Engineer: The target is a MoaD/ThiS family protein from a Bacteroidota bacterium: MSIQVKLFGPLVDAAGKAEIKIKDIEDTFSLKQEILCQYPAMKDFIFLISVNRKIVKENSTLKSGDEIALLPPFAGG

The starting antibody Fv, numbered sequentially along each chain, is: VH: EVKLVESGGGLVKPGGSLKLSCAASGFNVDDYFMSWVRQTADKRLEWVASINPVGQTVYSGSVKGRFTISRDIARNILYLQMSSLRSEDTAMYYCARIEALDGYFEYWGQGTLVTVSA VL: DVVVTQTPLSLPVSLGDQASISCRSSQSLLSSNGDDYLEWYLQKPGQSPKLLIYKASNRASGVPDRFSGSGSGTDFTLKISRVEAEDLGVYYCFQNNHIPYTFGGGTKLEIK

Where does it sit?

Analyst: Across the target's strand residues Phe8 and Leu48, a loop bearing Arg53, Lys54, Ile55 and Lys57, and the tail from Pro72 to Gly77. Structures and binding effects alike are computed, not measured, and may be mistaken.

Engineer: Would heavy-chain aspartate in place of Glu99 and leucine in place of Asp102 make binding worse or better?

Analyst: Worse, by prediction. Both original CDR-H3 acids form salt bridges with target Arg53. Asp99 keeps its bridge, but Leu102 only grazes the arginine, so lost charge pairing may be the cost.

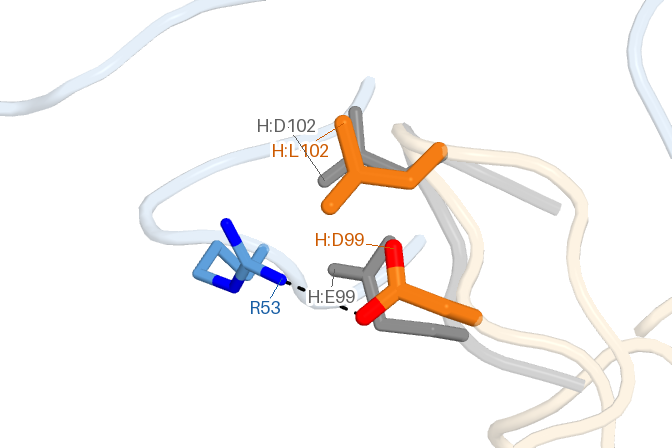
Heavy-chain Asp99 and Leu102 by target Arg53, with old side chains gray, new ones orange and target residues blue. These views use one predicted model apiece and draw its polar contacts as dashes; some don't hold up in repeat predictions, and the text doesn't count them.

Engineer: Do heavy-chain phenylalanine in place of Ser50 and lysine in place of Gln56 leave binding intact?

Analyst: No, they are predicted to impair it. Both CDR-H2 positions still touch target Phe74, and Lys56 adds target Pro73, but heavy-chain Asn52 loses its packing on Phe74. The contacts offer no clear explanation.

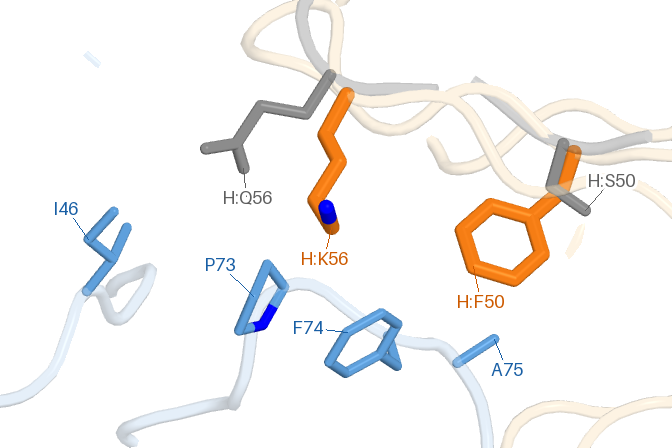
Heavy-chain Phe50 and Lys56 near target Pro73 and Phe74.

Engineer: Suppose we had arginine in place of heavy-chain Ser50 and glutamine in place of light-chain Ser31. A poorer binder?

Analyst: No, predicted about as good, so the parent stays. Arg50 adds a hydrogen bond to target Phe74's backbone, while Gln31, in CDR-L1, trades a bond to target Gly77 for one to target Gly9.

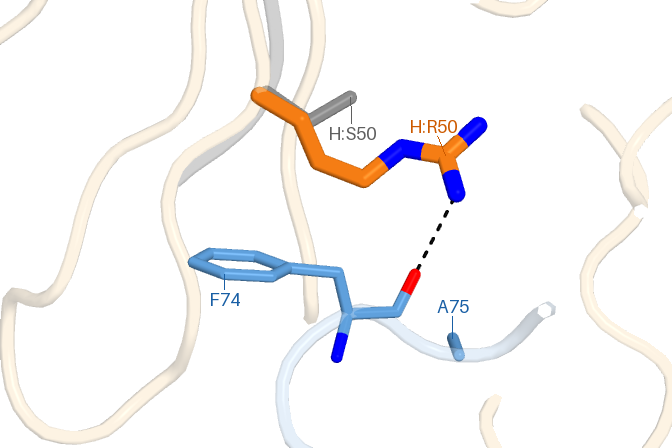
Heavy-chain Arg50 beside target Phe74 and Ala75.

Engineer: Tell me whether heavy-chain glutamine in place of Ile51 and tyrosine in place of Asn52 affect binding.

Analyst: They seem to: predicted binding weakens sharply. Position 51 hardly meets the target either way. Tyr52 gives up target Leu48 and swaps a hydrogen bond to target Pro73's backbone for one to target Ala75's. Heavy-chain Ser50 and Gln56 leave target Phe74, suggesting the ring disturbs the loop's fit.

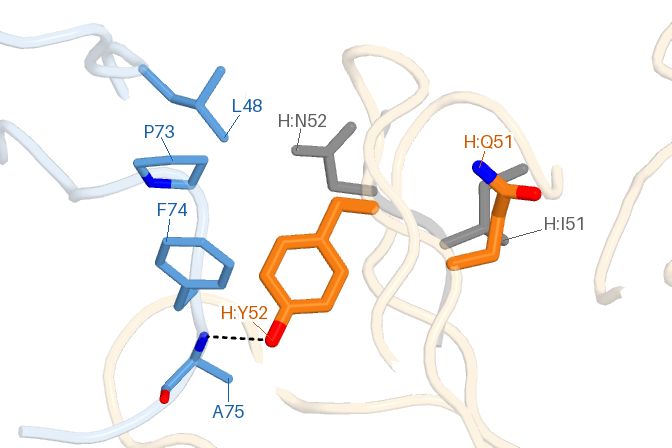
Heavy-chain Gln51 and Tyr52 with target Leu48, Pro73, Phe74 and Ala75.

Engineer: With heavy-chain glutamine in place of Thr57 and phenylalanine in place of Leu101, how would it fare?

Analyst: Likely on par with the parent, which stays. Position 57 remains peripheral. Phe101 keeps target Phe8 and Arg53 and exchanges target Ala69 for Leu71, while heavy-chain Asp102 loses its salt bridge.

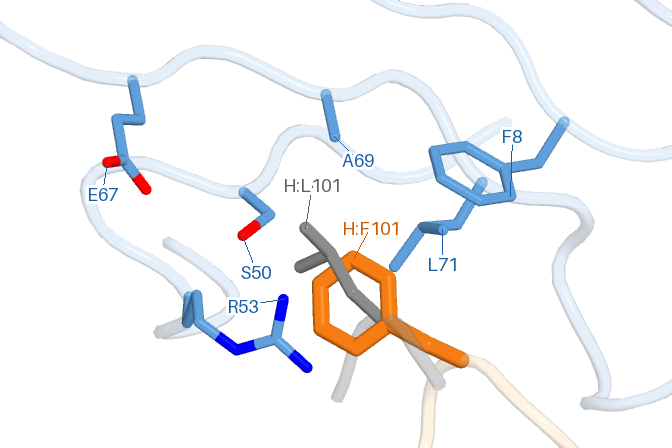
Heavy-chain Phe101 among target Phe8, Arg53, Ala69 and Leu71.

Engineer: Would heavy-chain tyrosine in place of both Phe33 and Glu99 hurt or help?

Analyst: Hurt, the predictions say. Tyr33, in CDR-H1, leaves target Leu48 but hydrogen-bonds to the backbone of target Pro72 and Pro73. Tyr99 offers target Arg53 only a hydrogen bond, and heavy-chain Asp102's bridge goes too. Leaving that arginine without an acid is plausibly costly.

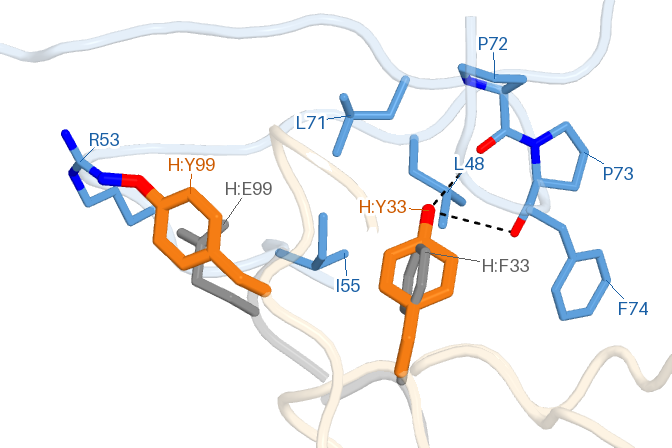
Heavy-chain Tyr33 and Tyr99 with target Arg53, Pro72 and Pro73.

Engineer: Does binding survive tyrosine in place of heavy-chain Gly103 and serine in place of light-chain Asn96?

Analyst: Yes, it is predicted to improve, and this becomes the parent. Gly103 has no lasting contact, whereas Tyr103 rests against target Ala75, as light-chain Tyr101 now does. Position 96, in CDR-L3, only skims the tail before and after. The new ring may support the tail, though neither mutation is isolated.

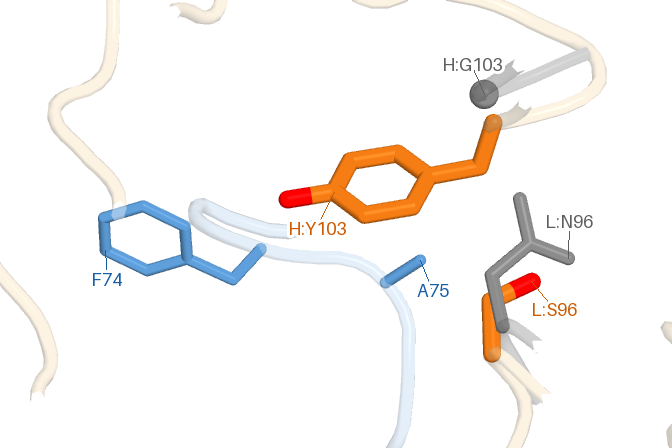
Heavy-chain Tyr103 and light-chain Ser96 near target Phe74 and Ala75.

Engineer: Suppose heavy-chain arginine in place of Phe33 and valine in place of Leu101. Does it become poorer?

Analyst: No, better in the predictions, and both carry forward. Arg33 trades packing on target Leu48, Ile55 and Phe74 for hydrogen bonds to the backbone of target Pro72 and Pro73, whose carbonyls suit a donor. Val101 drops target Ala69 but retains Phe8 and Arg53. Either mutation could be responsible.

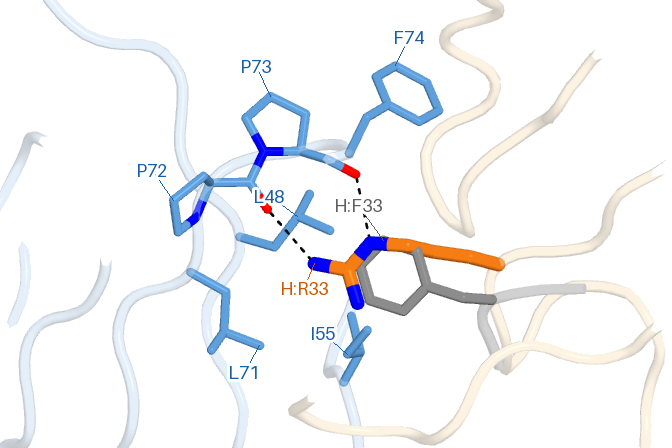
Heavy-chain Arg33 with target Leu48, Ile55, Pro72 and Pro73.

Engineer: Does heavy-chain phenylalanine in place of both Arg33 and Val101 affect binding?

Analyst: It seems to: predicted binding weakens. Phe33 exchanges those hydrogen bonds for packing on target Leu48 and Phe74. Phe101 spreads onto target Ser50, Ala69 and Leu71, while heavy-chain Tyr103 loses target Pro72 and Phe74. Wider contact need not mean better fit.

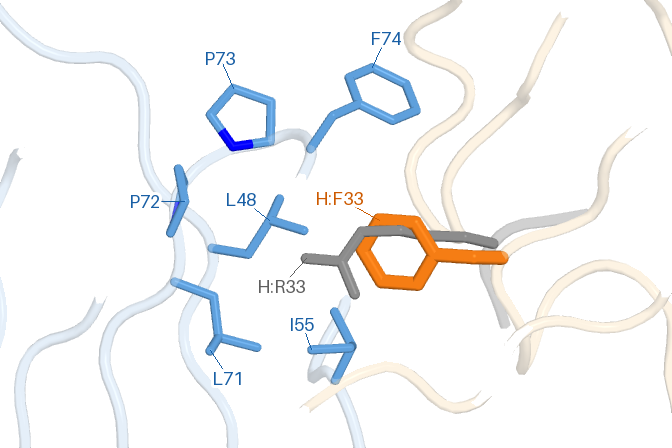
Heavy-chain Phe33 replacing arginine near target Leu48, Pro73 and Phe74.

Engineer: How would it fare with heavy-chain serine in place of both Asp30 and Asp31?

Analyst: Likely worse than the parent. Both CDR-H1 acids pair with target Lys57 here, and Asp31 also leans on target Lys54. The short, neutral serines hardly reach either lysine, suggesting this patch wants negative charge.

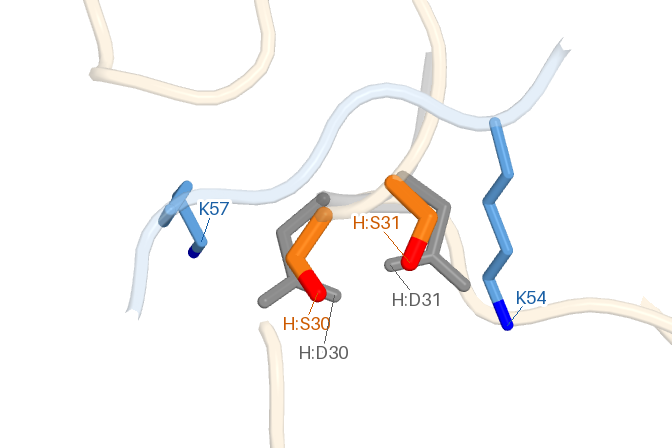
Heavy-chain Ser30 and Ser31 facing target Lys54 and Lys57.

Engineer: Would heavy-chain histidine in place of Asn52 and asparagine in place of Val58 be worse or better?

Analyst: Much worse, as modelled. His52 shifts from target Phe74 to Pro73, and polar Asn58 abandons the Phe74 contact that valine makes. Heavy-chain Ser50 loses it too, so uncovering that hydrophobic ring probably hurts.

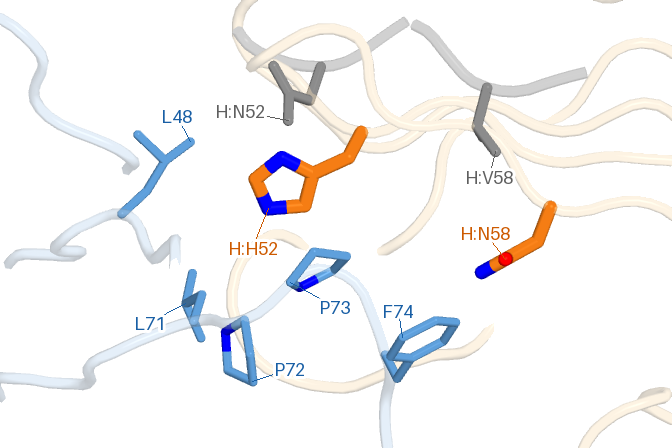
Heavy-chain His52 and Asn58 with target Leu48, Pro73 and Phe74.

Engineer: Does leucine in place of both heavy-chain Tyr103 and light-chain Ser32 leave binding intact?

Analyst: Yes, essentially untouched in the predictions, and the parent stays. Leu103 keeps target Ala75 but loses Phe74, Gly76 and the bond to Pro72. Leu32 keeps target Val12 but cannot hydrogen-bond to target Asp13. Those bonds appear dispensable here.

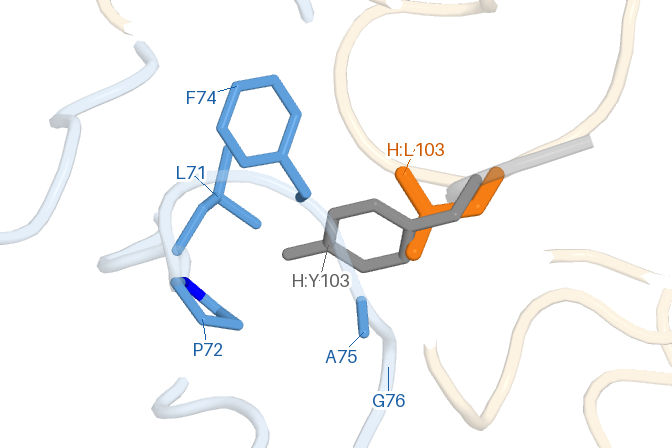
Heavy-chain Leu103 near target Pro72, Phe74, Ala75 and Gly76.

Engineer: Suppose valine in place of heavy-chain Tyr103 and phenylalanine in place of light-chain Asn33. Poorer?

Analyst: Yes, predicted far poorer. Val103 touches only target Gly76, missing the Ala75 contact that tyrosine and leucine share. Phe33 keeps target Phe8 and adds Ala18, but light-chain Ser32 loses target Val12 and Asp13. Too little reach at 103 or too much bulk at 33 could explain it.

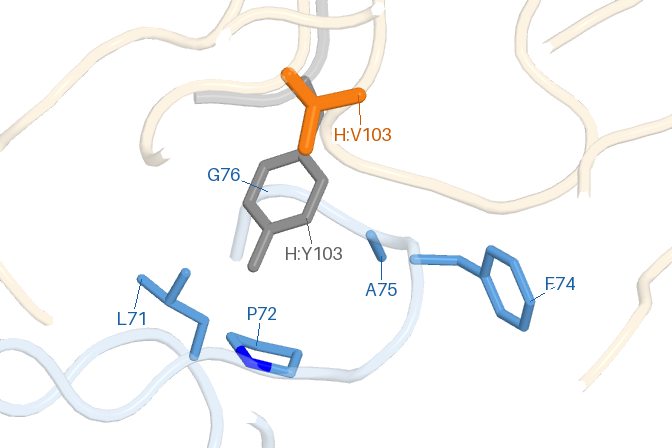
Heavy-chain Val103 alongside target Ala75 and Gly76.

Engineer: Tell me whether phenylalanine in place of heavy-chain Arg33 and aspartate in place of light-chain Asn33 matter.

Analyst: They seem to: predicted binding improves, giving a new parent. Heavy-chain Phe33 replaces arginine's hydrogen bonds with packing across target Leu48, Ile55, Pro73 and Phe74. Light-chain Asp33 stays on target Phe8 and gains a bond to target Gly9's backbone, plausibly accepting from its amide. The same reversion fares worse alongside heavy-chain Phe101, so the accompanying mutation evidently matters.

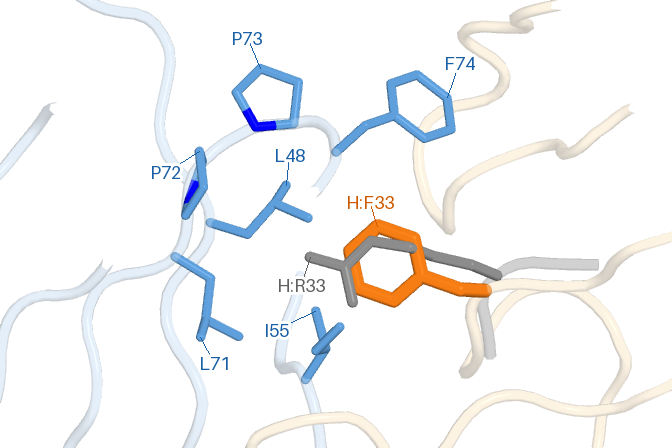
Heavy-chain Phe33 replacing arginine beside target Leu48, Ile55, Pro73 and Phe74.

Engineer: Were it to carry heavy-chain leucine in place of Pro53 and glutamate in place of Val54, how would it fare?

Analyst: Likely far worse. Leu53 keeps target Ile55 but moves from target Leu48 to Lys57, and heavy-chain Asp30 loses its backbone bond to that lysine. Glu54 puts a charge against target Leu48, where valine offers a hydrophobic match. Losing proline may also loosen CDR-H2.

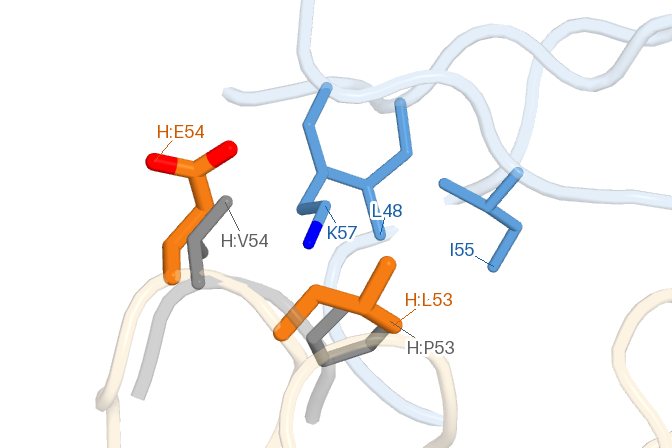
Heavy-chain Leu53 and Glu54 with target Leu48, Ile55 and Lys57.

Engineer: Would heavy-chain glutamate in place of Asp30 and serine in place of Pro53 hurt or help?

Analyst: They are predicted to hurt greatly. Glu30 keeps the salt bridge to target Lys57 but loses the backbone bond. Ser53 bonds to that lysine while giving up target Leu48 and Ile55, and heavy-chain Arg71 brings a like charge near Lys57. Both proline replacements lose Leu48, hinting that this fit matters, though neither comes alone.

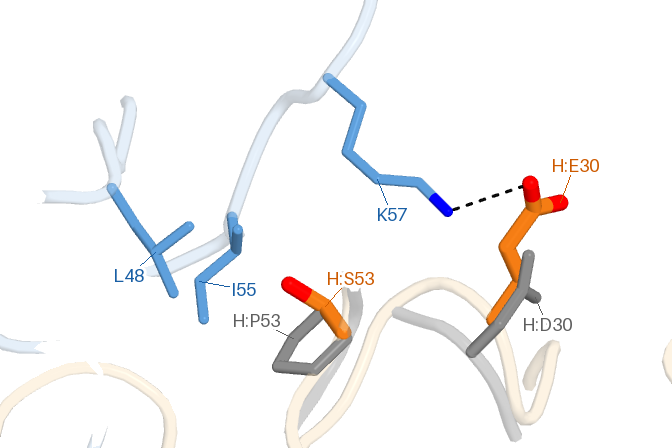
Heavy-chain Glu30 and Ser53 near target Leu48, Ile55 and Lys57.

Engineer: Which design comes out best?

Analyst: The one with heavy-chain Val101 and Tyr103 and light-chain Asp33 and Ser96. It is predicted to bind far better than the start, with a confidently modelled interface: VH: EVKLVESGGGLVKPGGSLKLSCAASGFNVDDYFMSWVRQTADKRLEWVASINPVGQTVYSGSVKGRFTISRDIARNILYLQMSSLRSEDTAMYYCARIEAVDYYFEYWGQGTLVTVSA VL: DVVVTQTPLSLPVSLGDQASISCRSSQSLLSSDGDDYLEWYLQKPGQSPKLLIYKASNRASGVPDRFSGSGSGTDFTLKISRVEAEDLGVYYCFQSNHIPYTFGGGTKLEIK

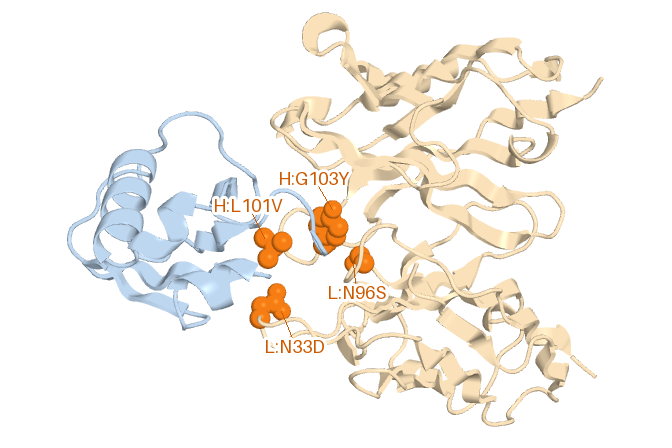
The final complex, with the target pale blue, the binder pale orange and side chains differing from the start as orange spheres.

Engineer: What does this target want?

Analyst: The predictions favor acids at heavy-chain 30 and 31 for target Lys57 and Lys54, and at heavy-chain 99 and 102 for target Arg53. They favor hydrophobic cover of target Leu48, Ile55 and Phe74 by heavy-chain Phe33, Pro53, Val54 and Val58, with compact Asn52 among them, although arginine is also workable at 33. Heavy-chain 103 seems to need enough reach for target Ala75, and target Phe8 suits modest neighbors, heavy-chain Val101 and light-chain Asp33.

Since every step pairs mutations, individual preferences remain inferences. The predictions argue against removing those acids, placing rings at heavy-chain 52, replacing heavy-chain Pro53, or making heavy-chain 54 or 58 polar.